Designing a minibinder against a Mycobacteriales oxidoreductase

The target is an SDR family NAD(P)-dependent oxidoreductase from Mycobacteriales.

Target sequence, possibly only part of the protein: MTNTATFTTLITGVSSGLGAELARQSAALGHDLALCARRTDRLDELATEITASNPSVTVRTYALDVTEGDAVREVFRTADADAGGLDRI

Starting binder sequence: SNRHEMVFSLMQLPNIPGATKADVDDYLADHAKLSDDQLKDYVSDMKEVFDKRGMSLARDIRDVLRNNAGYFSDKTKALLRRMAELAD

Here is the predicted structure of the unmutated complex.
Amino acid sequence: MTNTATFTTLITGVSSGLGAELARQSAALGHDLALCARRTDRLDELATEITASNPSVTVRTYALDVTEGDAVREVFRTADADAGGLDRI
Amino acid sequence: SNRHEMVFSLMQLPNIPGATKADVDDYLADHAKLSDDQLKDYVSDMKEVFDKRGMSLARDIRDVLRNNAGYFSDKTKALLRRMAELAD
Repeated sequence: MTNTATFTTLITGVSSGLGAELARQSAALGHDLALCARRTDRLDELATEITASNPSVTVRTYALDVTEGDAVREVFRTADADAGGLDRI
Repeated sequence: SNRHEMVFSLMQLPNIPGATKADVDDYLADHAKLSDDQLKDYVSDMKEVFDKRGMSLARDIRDVLRNNAGYFSDKTKALLRRMAELAD
């Protein structure tokens, strides 16, 4: 098993083309991902693409509205726990 | 160093070929719309993650600004400076 990623990257702007490209590049470096956006349909599509291209990488998706402070706190806490530690945001 | 630090995602954006200042502004569009109080809450939540790892969010944002200032629009620089102040 080669999924020994020691770093997990959380990305909040995945709806944008640049955010999606950041996600692809981070996965190519072996990072597990926590992908966040207000709408999860595009997240699920991206997660499927990245997993197909990087089978050893774990991709998790979270619905997140950055205007909702309590929700942001819970997503960051949940993503941190799920990953055993977030390394990049 | 090749070791990944807990850093704001923007540290990686200058490495994306063809990325423009407008692309970065678009990446940050939702953050740029936050009120100062909302931004403070967001930064506080992010800082908590950094603090758990013994890292300084404020320092990392300032390093991104120092190393990549020519890459960012004035709007993005203003946002990042404010975030660093709130993370102090």

Nothing here was measured: every structure and every effect on binding is a computed prediction.

Problem. Binder Y42, in helix 3, rests against target V66, V72 and F76. What does Y42R do to the starting design?

Solution. The mutant is predicted to bind far more weakly, and it cannot be placed reliably on the target. A charged side chain probably suits this nonpolar patch much less than an aromatic ring. The starting design remains the parent, the best design so far.

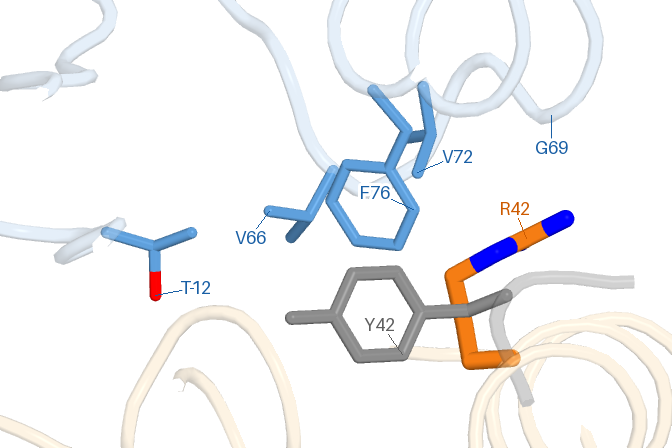
Y42R is shown with the old side chain in gray, the new one in orange, and target T12, V66, G69, V72 and F76 in blue. The close-ups each come from a single predicted structure, whose polar contacts are dashed; the text counts only contacts that most of the models share.

Problem. Binder A19 lies in a loop and touches target L18. How does A19I compare with the parent?

Solution. It is predicted to be neutral and is not kept. Isoleucine still meets target L18, but binder I16 loses that contact while binder S9 gains target L22, suggesting an even trade.

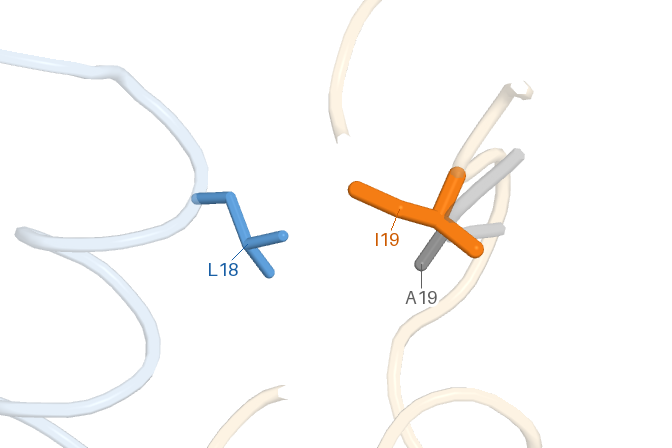
A19I is shown beside target L18.

Problem. Binder Q12, in helix 1, only grazes target L22 and R88. What follows from Q12K?

Solution. Predicted binding hardly changes, so the parent stays. Lysine merely brushes target L22, and probably lies too far out for its charge to matter.

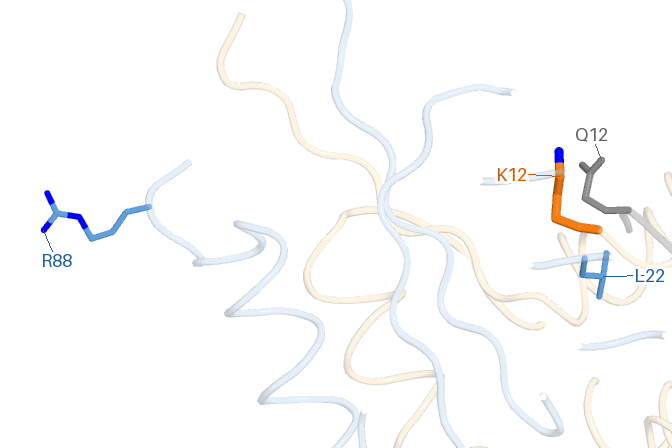
Q12K is shown with target L22 and R88.

Problem. Binder E5, in the N-terminal loop, makes marginal contact with target D87 and R88. How does E5Y fare?

Solution. It is predicted to improve binding and becomes the parent. The binder shifts, and tyrosine lies against target A5 and F7 while its backbone hydrogen bonds to those of target T6 and T8. Binder R3 also pairs with the backbone of target T6. The ring plausibly helps settle this loop along the target's strand.

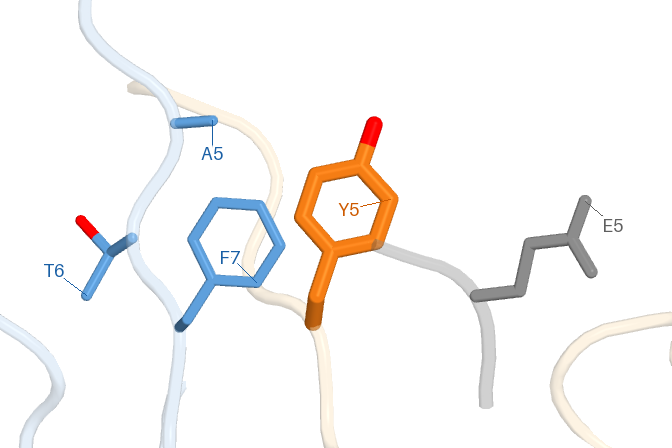
E5Y is shown near target A5, T6 and F7, with the old binder overlaid on the new pose.

Problem. Binder D45, in helix 3, contacts target V72, R73 and F76, forming a salt bridge with that arginine and a hydrogen bond to its backbone. What does D45A do?

Solution. The mutant is predicted to bind more tightly, making E5Y/D45A the parent. Alanine keeps the same neighbors without the polar bonds, and binder D41 now touches target G69. Holding a carboxylate against a nonpolar surface may have cost more in lost hydration than those bonds repaid.

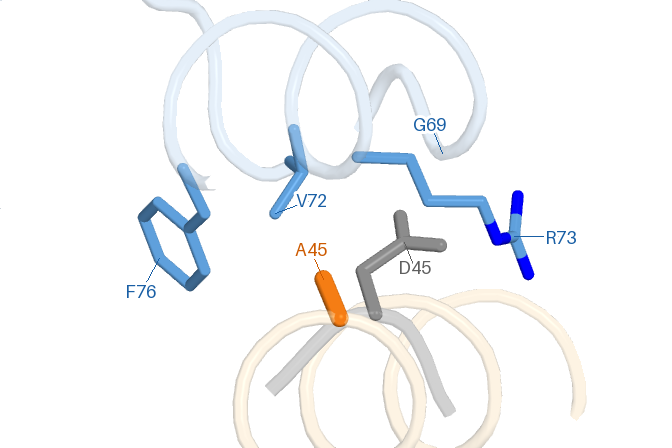
D45A is shown with target G69, V72, R73 and F76.

Problem. Binder H31, in helix 2, hydrogen bonds to target T12. What is the effect of H31T?

Solution. It is predicted to be neutral, and histidine stays. The shorter threonine has no lasting target contact, which suggests that the hydrogen bond contributes little.

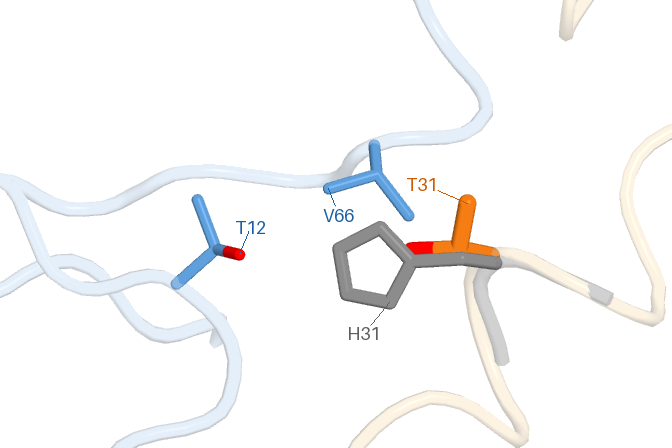
H31T is shown with target T12 and V66.

Problem. Binder I16, in a loop, leans on target L18 and L22. How does I16T compare?

Solution. Computed binding is about the same, and the parent stands. Threonine holds target L18 but loses L22. New contacts elsewhere, including binder V24 against target L18, may compensate.

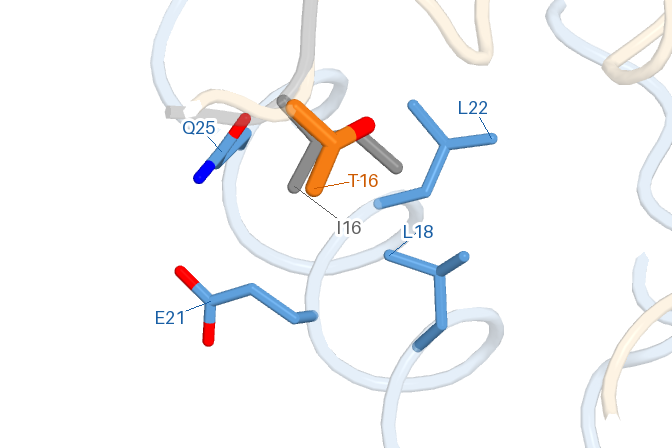
I16T is shown with target L18, E21, L22 and Q25.

Problem. Binder N2, near the start of the chain, skims target T4 and T6. What happens with N2A?

Solution. The mutation is predicted to be neutral and is dropped. Alanine only grazes target T4 and R88, so this position appears peripheral.

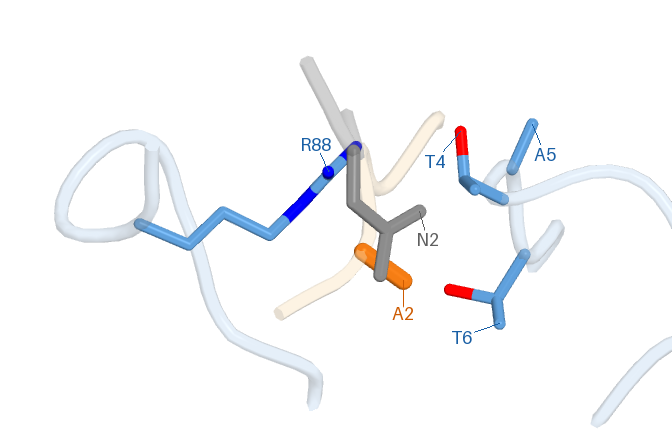
N2A is shown with target T4, A5, T6 and R88.

Problem. In the current parent, binder Q12 rests on target L22. What does Q12V do?

Solution. The mutant is predicted to bind about as well as the parent, which stays. Valine preserves the contact, so a nonpolar side chain seems to add nothing to what glutamine already supplies.

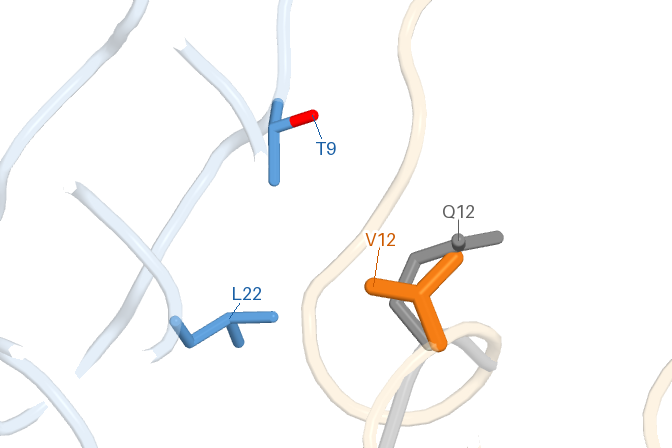
Q12V is shown with target T9 and L22.

Problem. Binder F8, in the N-terminal loop, lies against target L10 and F76. How does F8V fare?

Solution. It is predicted to impair binding and is rejected. Valine scarcely reaches target L10 and misses F76, while binder M6 loses target A79. The smaller side chain probably cannot span the hydrophobic surface that the ring covers.

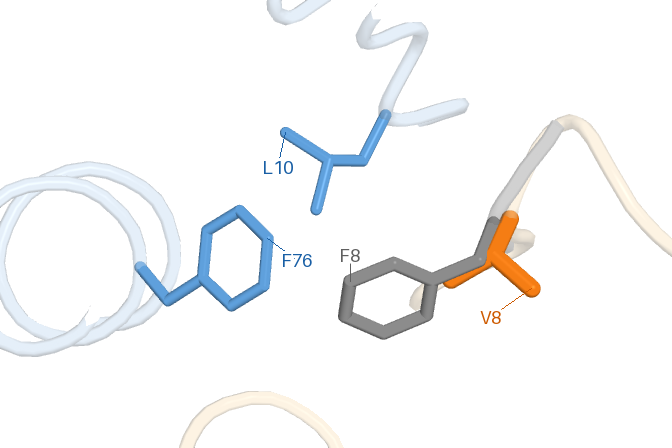
F8V is shown with target L10 and F76.

Problem. Binder N2 still lightly touches target T4 and T6. What follows from N2H?

Solution. Predicted binding is essentially unchanged, and asparagine stays. Histidine only brushes target D87 and R88. As with alanine, the position seems too loosely engaged to matter.

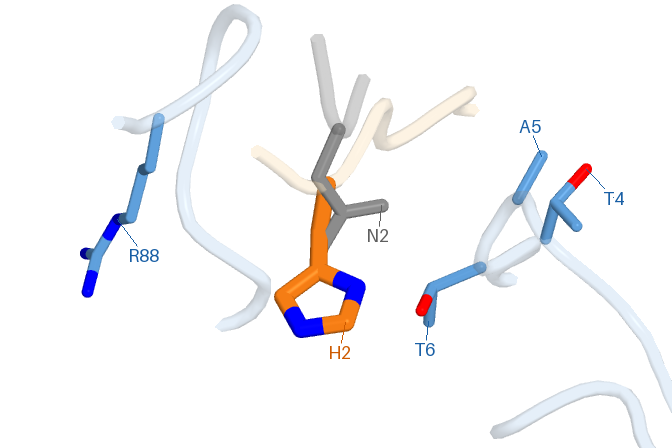
N2H is shown with target T4, A5, T6 and R88.

Problem. Binder M6, in the same loop, nestles among target T8, L10, A79 and D80. What is the effect of M6K?

Solution. The mutation is computed to be unfavorable and is discarded. The pose shifts, leaving lysine in faint contact with target D87 and R88, and binder R3 and H4 lose their contacts with target T6. Methionine's site probably accepts a charge poorly, despite the nearby aspartate.

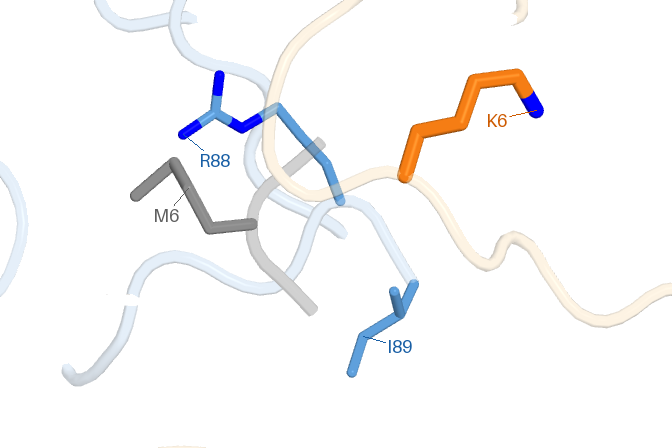
M6K is shown near target R88 and I89, with the old binder overlaid on the new pose.

Problem. Binder R53, in helix 3, forms a salt bridge with target D80. What does R53E do?

Solution. The reversal is predicted to be neutral and is not kept. Glutamate sits near the like charge of target D80, so the local contacts do not explain the result. Gains elsewhere, such as backbone pairing between binder R3 and target T4, might offset the repulsion.

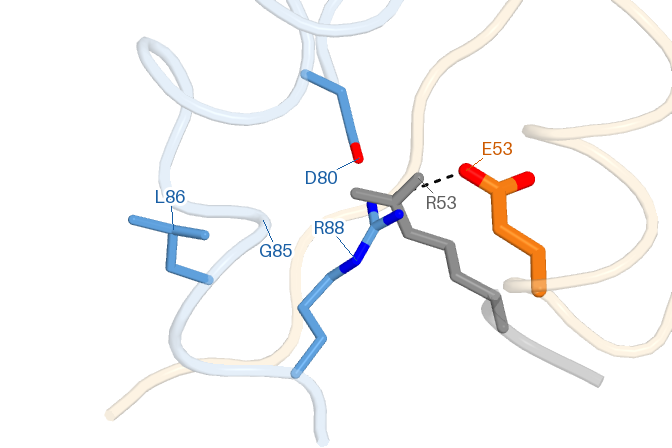
R53E is shown with target D80, G85, L86 and R88.

Problem. Binder L34, in the loop between helices 2 and 3, covers target V66 and T67. How does L34A compare?

Solution. The mutant is predicted to bind worse, so leucine stays. Alanine makes no steady contact, and is probably too short to reach this target loop.

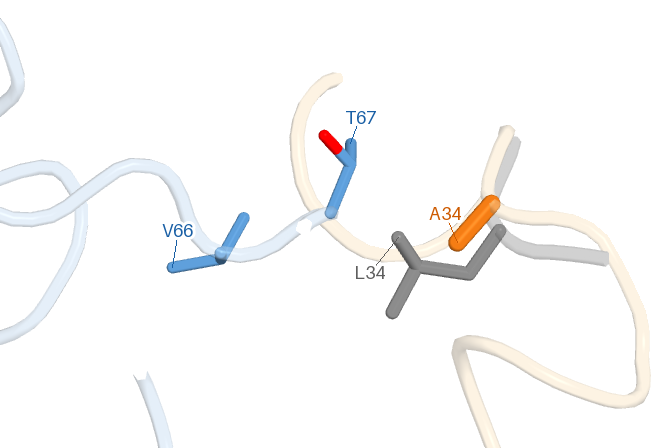
L34A is shown with target V66 and T67.

Problem. Binder M11, in helix 1, has no persistent contact with the target. What happens with M11D?

Solution. It is predicted to be beneficial, and E5Y/M11D/D45A becomes the parent. Aspartate forms a salt bridge with target R88. The pose shifts: binder Y5 now lies against target L86 and D87, while binder R3 and H4 leave target T6. The new charge pair is a likely cause, though the rearrangement may contribute.

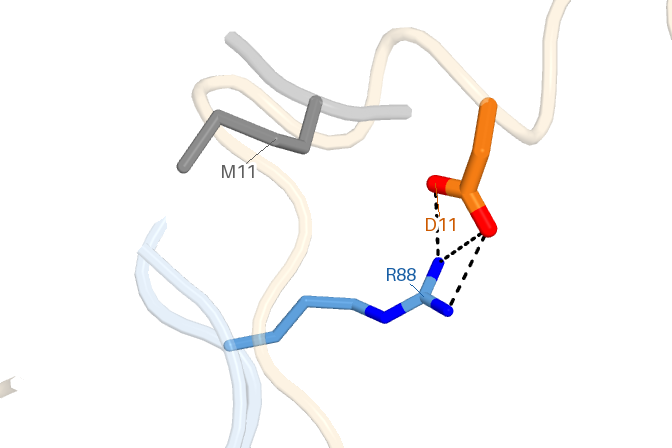
M11D is shown near target R88, with the old binder overlaid on the new pose.

Problem. In this parent, binder L13 of helix 1 touches target L18. How does L13Q fare?

Solution. It is predicted to be deleterious and is rejected. Glutamine finds no stable partner, binder Y5 stops packing against target L86, and binder Q12 loses target R88. The hydrophobic contact between the leucines may help hold helix 1 in place.

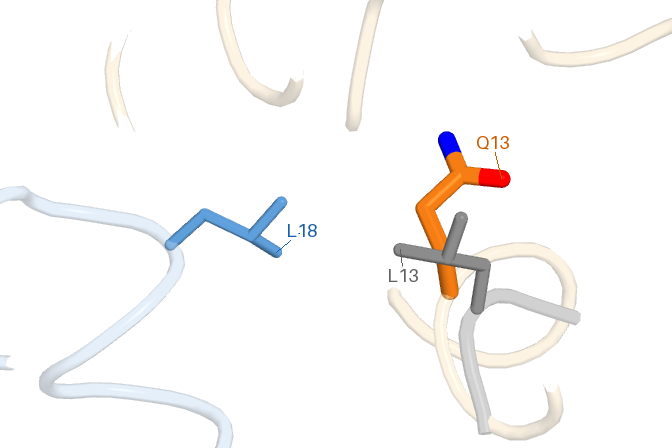
L13Q is shown beside target L18.

Problem. Binder I16 now contacts target L18, E21, L22 and Q25. What does I16L do?

Solution. Modelled binding is about equal, so isoleucine stays. Leucine meets the same residues, although contacts in the binder's N-terminal loop rearrange. The site appears indifferent to how the side chain branches.

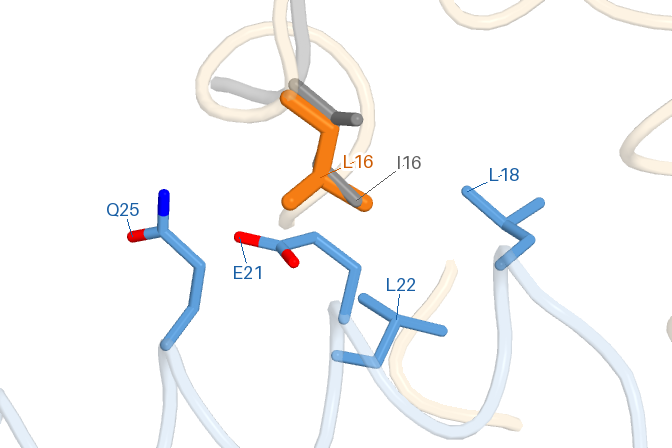
I16L is shown with target L18, E21, L22 and Q25.

Problem. Binder R3, in the N-terminal loop, forms a salt bridge with target D87. What follows from R3V?

Solution. It is predicted to be neutral, and the parent is retained. Valine has no lasting target contact, suggesting that a salt bridge so near the chain's end is worth little.

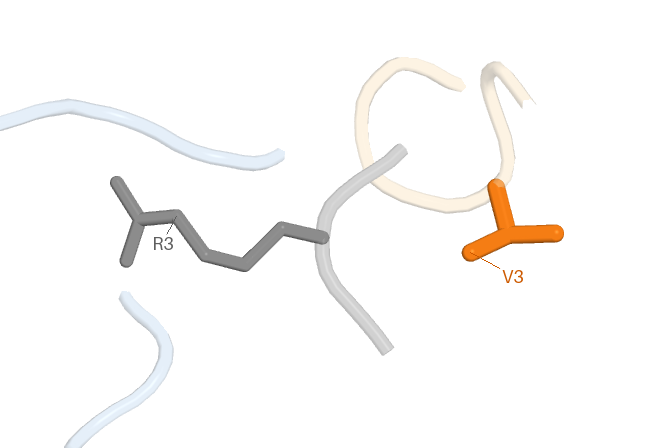
R3V is shown with the old binder overlaid on the new pose and no target residue near enough to draw.

The best design overall is E5Y/M11D/D45A. It is predicted to bind far better than the starting design, with a confidently modelled interface.

Final binder sequence: SNRHYMVFSLDQLPNIPGATKADVDDYLADHAKLSDDQLKDYVSAMKEVFDKRGMSLARDIRDVLRNNAGYFSDKTKALLRRMAELAD

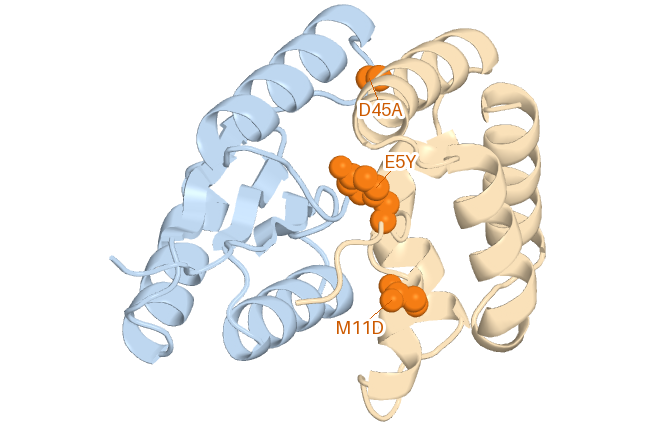
The final complex is shown with the target in pale blue, the binder in pale orange and the mutated side chains as orange spheres.

The predictions favor an interface built on nonpolar contacts. Binder Y42 presents an aromatic ring to target V66, V72 and F76, and next to it a small, uncharged alanine suits binder position 45. Leucine is favored at binder position 34, against target V66 and T67, and at position 13, against target L18. In the binder's N-terminal loop, the predictions favor tyrosine at 5, methionine at 6 and phenylalanine at 8, though the last two were tested only before the final shift in pose.

Charge is favored selectively: binder D11 opposite target R88 is predicted to help, whereas the salt bridges of binder R3 and R53 appear individually dispensable. Binder positions 2, 12, 16, 19 and 31 tolerate the replacements tried. The predictions argue against putting charge on the nonpolar surfaces at binder positions 6, 42 and 45, shrinking the side chains at 8 and 34, or making position 13 polar.